# A nanobody against 8-oxo-dGTP diphosphatase

The starting design is a nanobody (VHH) modelled against a helix, a strand and neighboring loops of 8-oxo-dGTP diphosphatase from Pseudomonadota.

Target sequence: MIEVVAAIIFIEDKILCLKRGYSKYDYVSFKYEFPGGKVKDNESYVDALIREIQEELSIDIIIQKKFKTITHSYSDFIVKLHSYVCKTKDFNGELYEHTDYKLLKINDLKSLNWLEADLPLIDDIITEYGD

Starting nanobody: QVQLQESGGGLVQAGGSLRLSCAASGRTISTDTMAWFRQTPGKEREFVAAIFRRDNSTLYADSVKGRLTISRGNAKNTVSLQMNVLKPDDTAVYYCAAGRYGSSDPGYYWGQGTQVTVSS

Predicted complex (target, then binder):
Amino acid sequence: MIEVVAAIIFIEDKILCLKRGYSKYDYVSFKYEFPGGKVKDNESYVDALIREIQEELSIDIIIQKKFKTITHSYSDFIVKLHSYVCKTKDFNGELYEHTDYKLLKINDLKSLNWLEADLPLIDDIITEYGD
Amino acid sequence: QVQLQESGGGLVQAGGSLRLSCAASGRTISTDTMAWFRQTPGKEREFVAAIFRRDNSTLYADSVKGRLTISRGNAKNTVSLQMNVLKPDDTAVYYCAAGRYGSSDPGYYWGQGTQVTVSS
């Protein structure tokens, strides 16, 4: 089992969505995701999230609260995704690992081609924060 | 050793004011991203206010907008939370937090907390 953290980063009423680059695996290649990554041994989820956001985007975020934990099964392993609602003032950082980004209102999130593991989280975000 | 120490809590009647202060030793916080959180028994800590290192811009929880103000303190190496028009729902332990951005060990440093009690 792999534990992952993800940041649902609000900038005002929009969410920061990141596009992955090329992968030989079609199910991840050029898909959209929330920024985040694997939790290291002896690392808290909050510390992991701050670290990943600095490495990927070089921005400061405020972690407001834990949102949802999603379990997704792949053929060889299970991913447990711990999502957090975060805020920042604007996106004035860099894309060190991703090829593109979008800032979308809640009700527009389904317009993107998300990672399969993130789809249940998209539904939950719309339920909680949509009009 | 980095230590954050909150002060200025206490008992106040609804509609009253308090000014919280957070002082640091072992780390300069005057230019860091700083935040205040609060916690009531049995609940998770919740975000209250933040001031960002790059431009001193501020961010507030909806429940406190217009009533609470975060600022860099006048005293060396401090951050303050001015709390006005206090409500009973503002009763909580208030924690100062410093982000460990750009360090080899990212995360938050937390203060020990100061109690704010708002009576009706």

All structures and effects on binding are computed, not measured. Numbering runs sequentially along each chain rather than by an antibody scheme.

The binder's F47, A50 and F52 gather around the hydrophobic I62 on the target strand. Nearby, target D60 forms a salt bridge with binder R53 and a hydrogen bond with binder T33. From the binder's CDR3 loop, Y101 and Y108 hydrogen-bond to the target backbone, Y101 and P106 rest on target I50, and R100 pairs with target D47.

Each variant carries mutations in the binder and is compared with the reference, the best design so far.

## CDR3 and the target helix

What follows from changing R to N at position 100 and P to A at position 106?

Result: The pair is predicted to improve binding and is carried forward as the reference. Position 100 trades its salt bridge with target D47 for contact with target I50, while A106 leaves I50 and only grazes target V46. Binder T33 and Y101 also lose some contacts, so the contacts alone do not explain the gain.

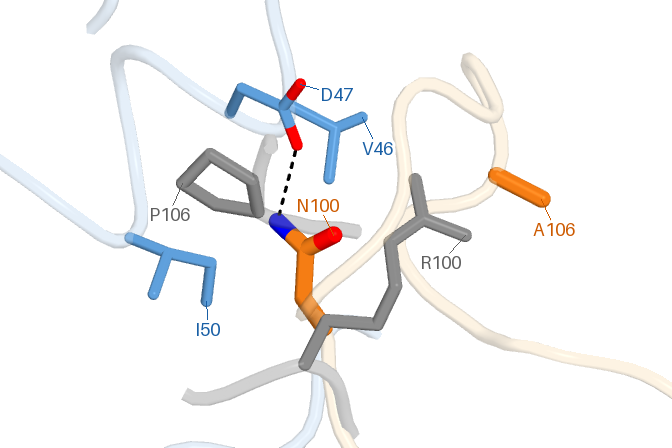
R to N at position 100 and P to A at position 106, with the old binder overlaid on the new pose, old side chains gray, new ones orange, and target V46, D47 and I50 blue. The close-ups each come from a single predicted structure, whose polar contacts are dashed; only those that persist from model to model count as bonds in the text.

## CDR2 and CDR3 around the target's aspartates

How does a variant fare with R to H at position 54 and S to H at position 103?

Result: The calculation strongly disfavors it. In the reference, binder R54 skims target S58, I59 and D60, and binder S103 skims target S44 and D47. The variant cannot be placed reliably, so the histidines' contacts are unknown.

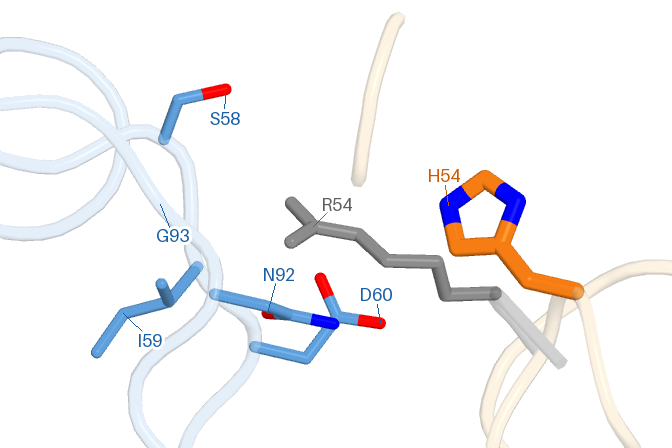
R to H at position 54, beside target S58, I59 and D60.

What is the effect of F to I at position 52?

Result: This mutation is predicted to impair binding severely. Binder F52 lies against target D60 and I62, and with isoleucine no dependable complex emerges. Both side chains are hydrophobic, which suggests that the size and flat shape of the ring matter.

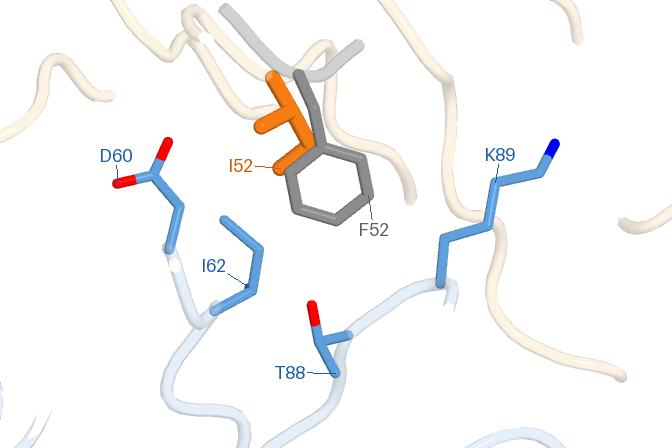
F to I at position 52, with target D60, I62, T88 and K89.

What happens with R to L at position 53 and G to R at position 107?

Result: The combination is heavily disfavored by the calculation. Leucine cannot keep binder R53's salt bridge to target D60, and arginine adds bulk where glycine just reaches target V46. The variant's position is uncertain, and either mutation could be responsible.

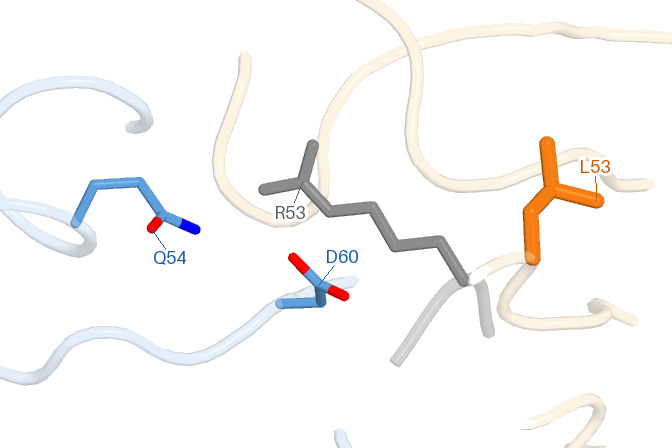
R to L at position 53, overlaid on the reference pose near target Q54 and D60.

How do G to E at position 99 and A to P at position 106 affect the design?

Result: They are predicted to impair binding greatly. Binder G99 has no lasting target contact, binder A106 brushes target V46, and the variant has no reliable placement. Proline is the starting residue at 106, so suspicion falls on the added negative charge near an acidic surface, although that mutation is not isolated.

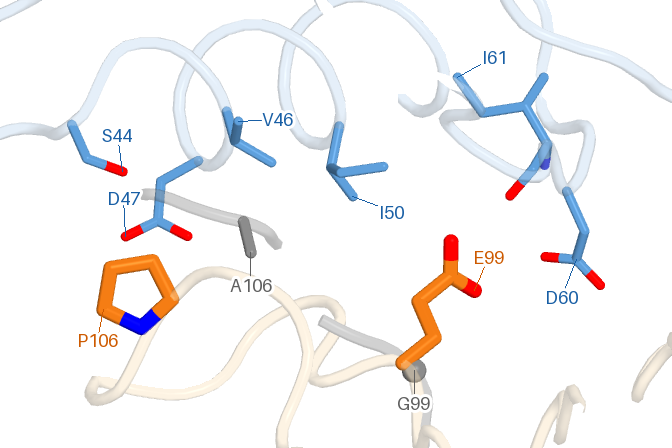
G to E at position 99 and A to P at position 106, overlaid on the reference pose near target V46, D47, I50 and D60.

What comes of R to I at position 54 with S to A at position 103?

Result: The calculation disfavors this variant by a wide margin. Both mutations replace polar groups that lightly touch the target, near its D60 and D47 respectively. Nonpolar side chains may suit these acidic edges poorly, but there is no trustworthy structure to check.

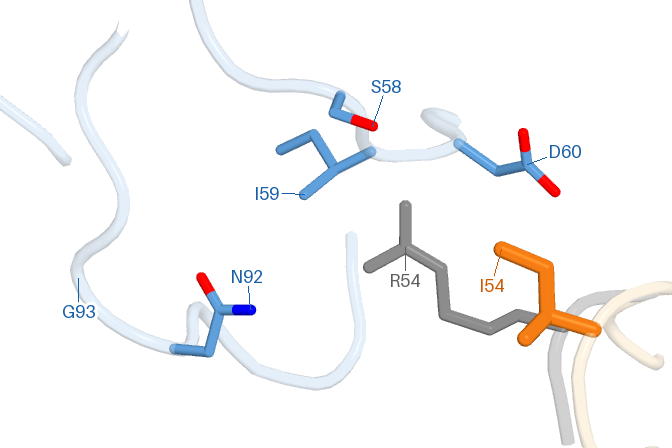
R to I at position 54, near target S58, I59 and D60.

What does R to N at position 54 do alone?

Result: It is predicted to impair binding. Asparagine loses arginine's faint contact with target S58, I59 and D60, though binder T33 regains its hydrogen bond to D60. Arginine's reach or positive charge probably helps, since electrostatic attraction does not require close packing.

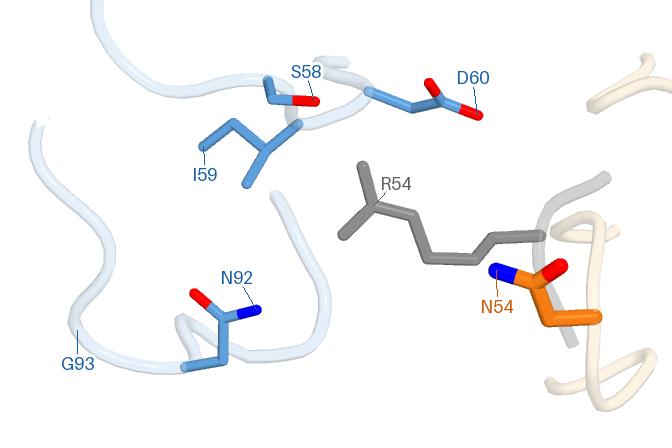
R to N at position 54, alongside target S58, I59 and D60.

How does the design respond to F to W at position 52 and G to L at position 107?

Result: A large impairment of binding is predicted. Both side chains grow, one at target D60 and I62 and the other near target V46, and no convincing arrangement is found. Crowding at either site is plausible.

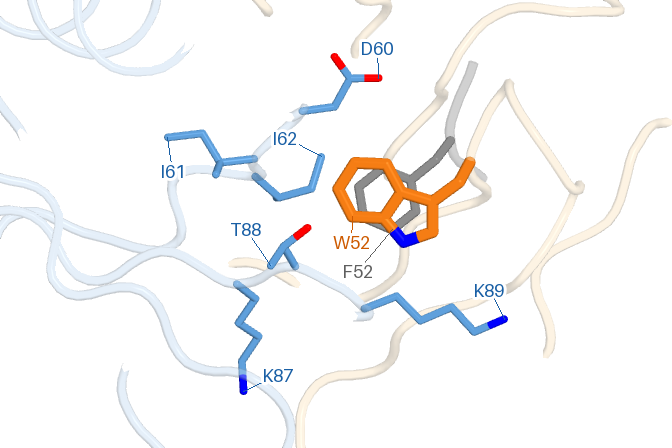
F to W at position 52, with target D60, I62 and K89.

What about F to S at position 52 together with A to S at position 106?

Result: This pair is strongly disfavored by the calculation. The variant's contacts cannot be assigned, but serine is too small to cover target D60 and I62 as phenylalanine does. That loss likely matters more than altering the light contact between binder A106 and target V46.

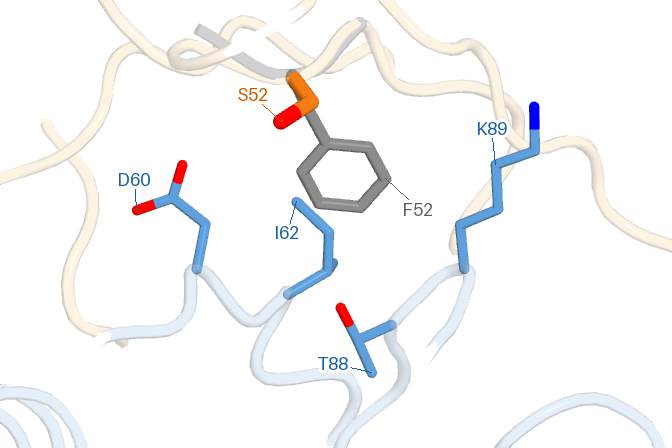
F to S at position 52, overlaid on the reference pose by target D60 and I62.

## The target strand and the edges of the site

What changes with S to E at position 103 and Y to F at position 108?

Result: The calculation disfavors the variant. Binder F108 lies against target I62 and I63 but lacks tyrosine's hydrogen bond to the I63 backbone. Binder E103 loses serine's slight contact with target S44 and D47. The missing hydroxyl or repulsion from D47 could each contribute.

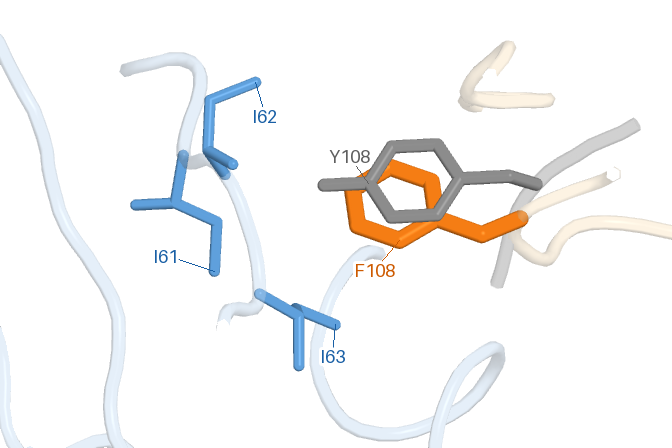
Y to F at position 108, beside target I61, I62 and I63.

How do T to N at position 31 and R to S at position 54 compare with the reference?

Result: Together they are predicted to impair binding sharply. Binder T31 has no persistent target contact, whereas binder R54 reaches the target loop bearing D60. The variant has no dependable pose, but its outcome fits the other replacements of this arginine.

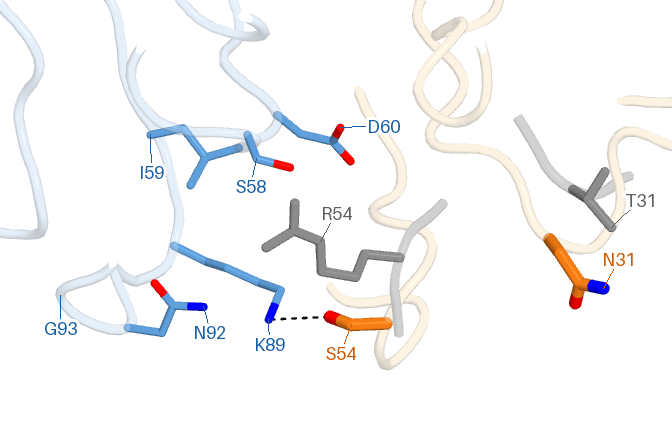
T to N at position 31 and R to S at position 54, with target S58, I59, D60 and K89.

What is the effect of T to N at position 28 and G to Y at position 99?

Result: The calculation favors this variant, and both mutations join the reference. Binder Y99 reaches target I62, where glycine offers no side chain. Binder F37 also meets I62, binder T33 again hydrogen-bonds to target D60, and binder Y101 recovers contact with target Q54. Position 28 has no stable contact before or after, so the tyrosine is the likelier cause, though it is not tested alone.

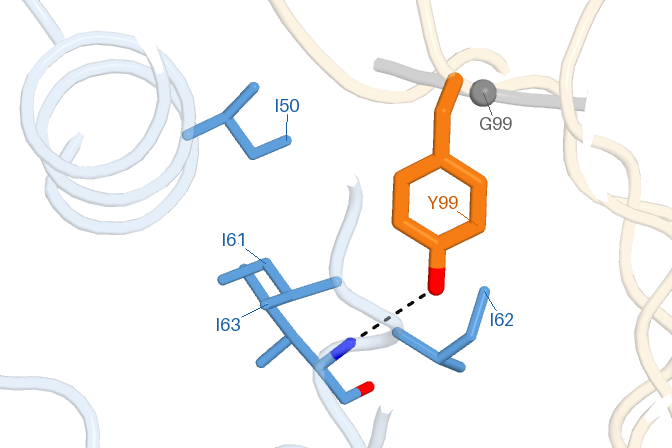
G to Y at position 99, with target I50, I61, I62 and I63.

What follows from A to P at position 50?

Result: Proline is predicted to impair binding. Like alanine, it touches target I62, but its neighbors' contacts shift. Binder Y99 loses I62, binder T33 loses its hydrogen bond to target D60, and binder R53 no longer nestles against D60. New contacts from binder F52 to target I61 and binder R54 to target D60 apparently do not compensate. Proline's rigid backbone may distort this region.

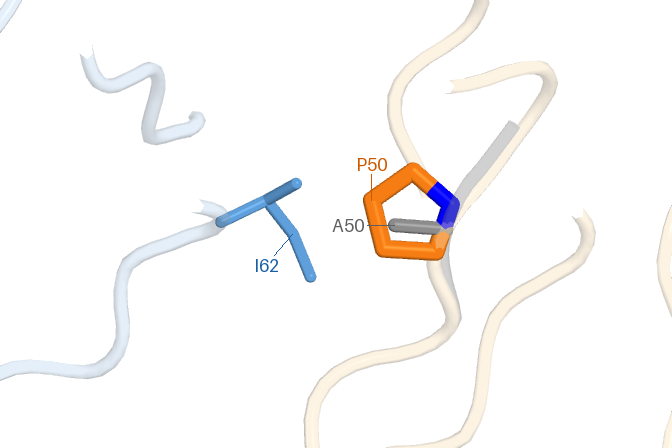
A to P at position 50, next to target I62.

How does Y to N at position 108 fare?

Result: It is predicted to improve binding and becomes part of the reference. The tyrosine lies against target V46 and I63 and hydrogen-bonds to the I63 backbone, while asparagine only brushes target V46, D47 and I50. Binder A35 gains contact with target I62 and binder Y101 with target I61, although binder T33 loses its bond to target D60. The smaller residue may let its neighbors settle closer to the strand.

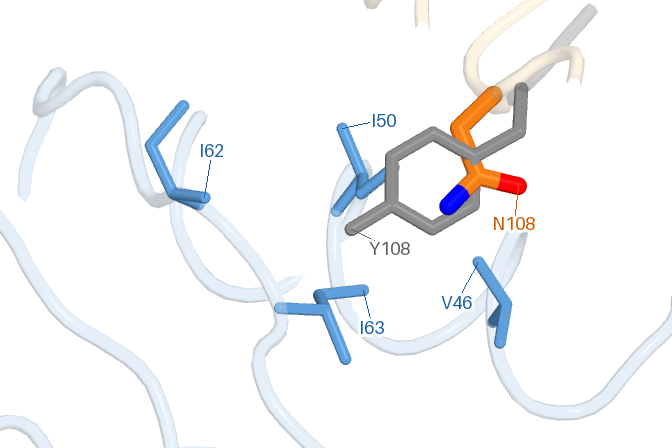
Y to N at position 108, among target V46, I50, I62 and I63.

## The loops and helix flanking the strand

What happens with F to D at position 52 and R to N at position 53?

Result: The calculation weighs heavily against the pair. It removes both the ring covering target I62 and the salt bridge to target D60, and no reliable complex is obtained. The new aspartate may also repel D60.

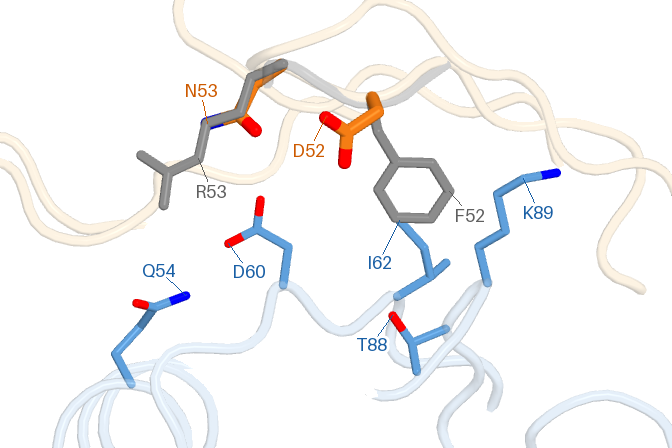
F to D at position 52 and R to N at position 53, overlaid on the reference pose near target Q54, D60 and I62.

What do L to W at position 59 and Y to F at position 101 bring?

Result: They are predicted to impair binding severely. In the reference, binder L59 touches target T88, while binder Y101 lies among target I50, Q54, D60 and I61 and hydrogen-bonds to the I61 backbone. Losing the hydroxyl or adding tryptophan's bulk could be costly, but the variant's placement is unresolved and the two effects cannot be separated.

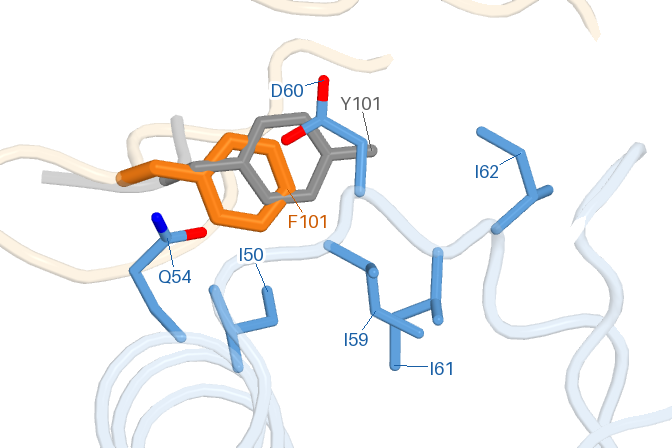
Y to F at position 101, with target I50, Q54, D60 and I61.

What does G to R at position 107 do alone?

Result: It is disfavored by the calculation. Arginine, like glycine, only skims target D47 and I50, forming no salt bridge. Binder A106 loses contact with target R51, while binder T33 gains contact with target D60 and binder F52 with target T88. The larger residue may disturb how CDR3 sits on the helix.

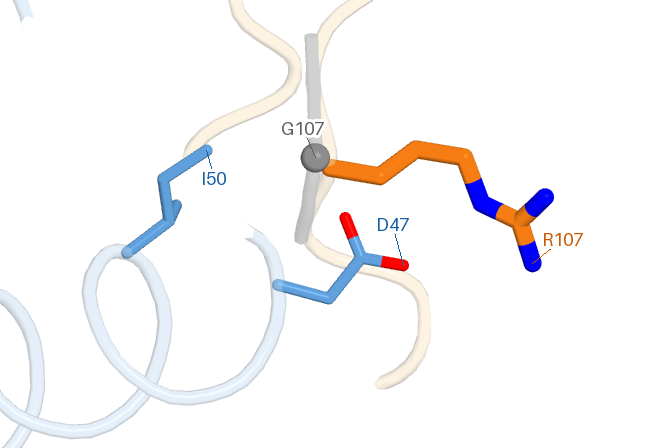
G to R at position 107, near target D47 and I50.

## The interface as a whole

The best design carries T to N at position 28, G to Y at position 99, R to N at position 100, P to A at position 106 and Y to N at position 108. The calculation strongly favors it over the start, and its interface is modelled with confidence.

Final nanobody: QVQLQESGGGLVQAGGSLRLSCAASGRNISTDTMAWFRQTPGKEREFVAAIFRRDNSTLYADSVKGRLTISRGNAKNTVSLQMNVLKPDDTAVYYCAAYNYGSSDAGNYWGQGTQVTVSS

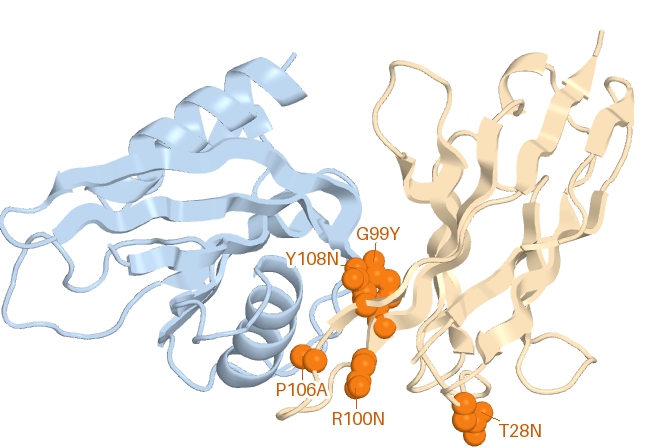
The final complex, with the target pale blue, the binder pale orange and side chains that differ from the start as orange spheres.

The predictions favor a hydrophobic enclosure for target I62, built from small binder residues A35 and A50 and aromatic F37, F47, F52 and Y99. Binder Y99 and Y101 both rest on target I50 and hydrogen-bond to the target backbone, at I63 and I61 respectively, a double role that suits tyrosine. Near target D60, the predictions favor arginine at binder position 53 for its salt bridge, and at 54 despite its light contact.

Toward the helix, the favored binder keeps compact residues: A106, G107 and N108. The calculations argue against replacing binder F52 or R54, placing proline at 50 or adding bulk at 107. Removing binder R53's charge or Y101's hydroxyl also looks unfavorable, though that evidence comes only from paired mutations.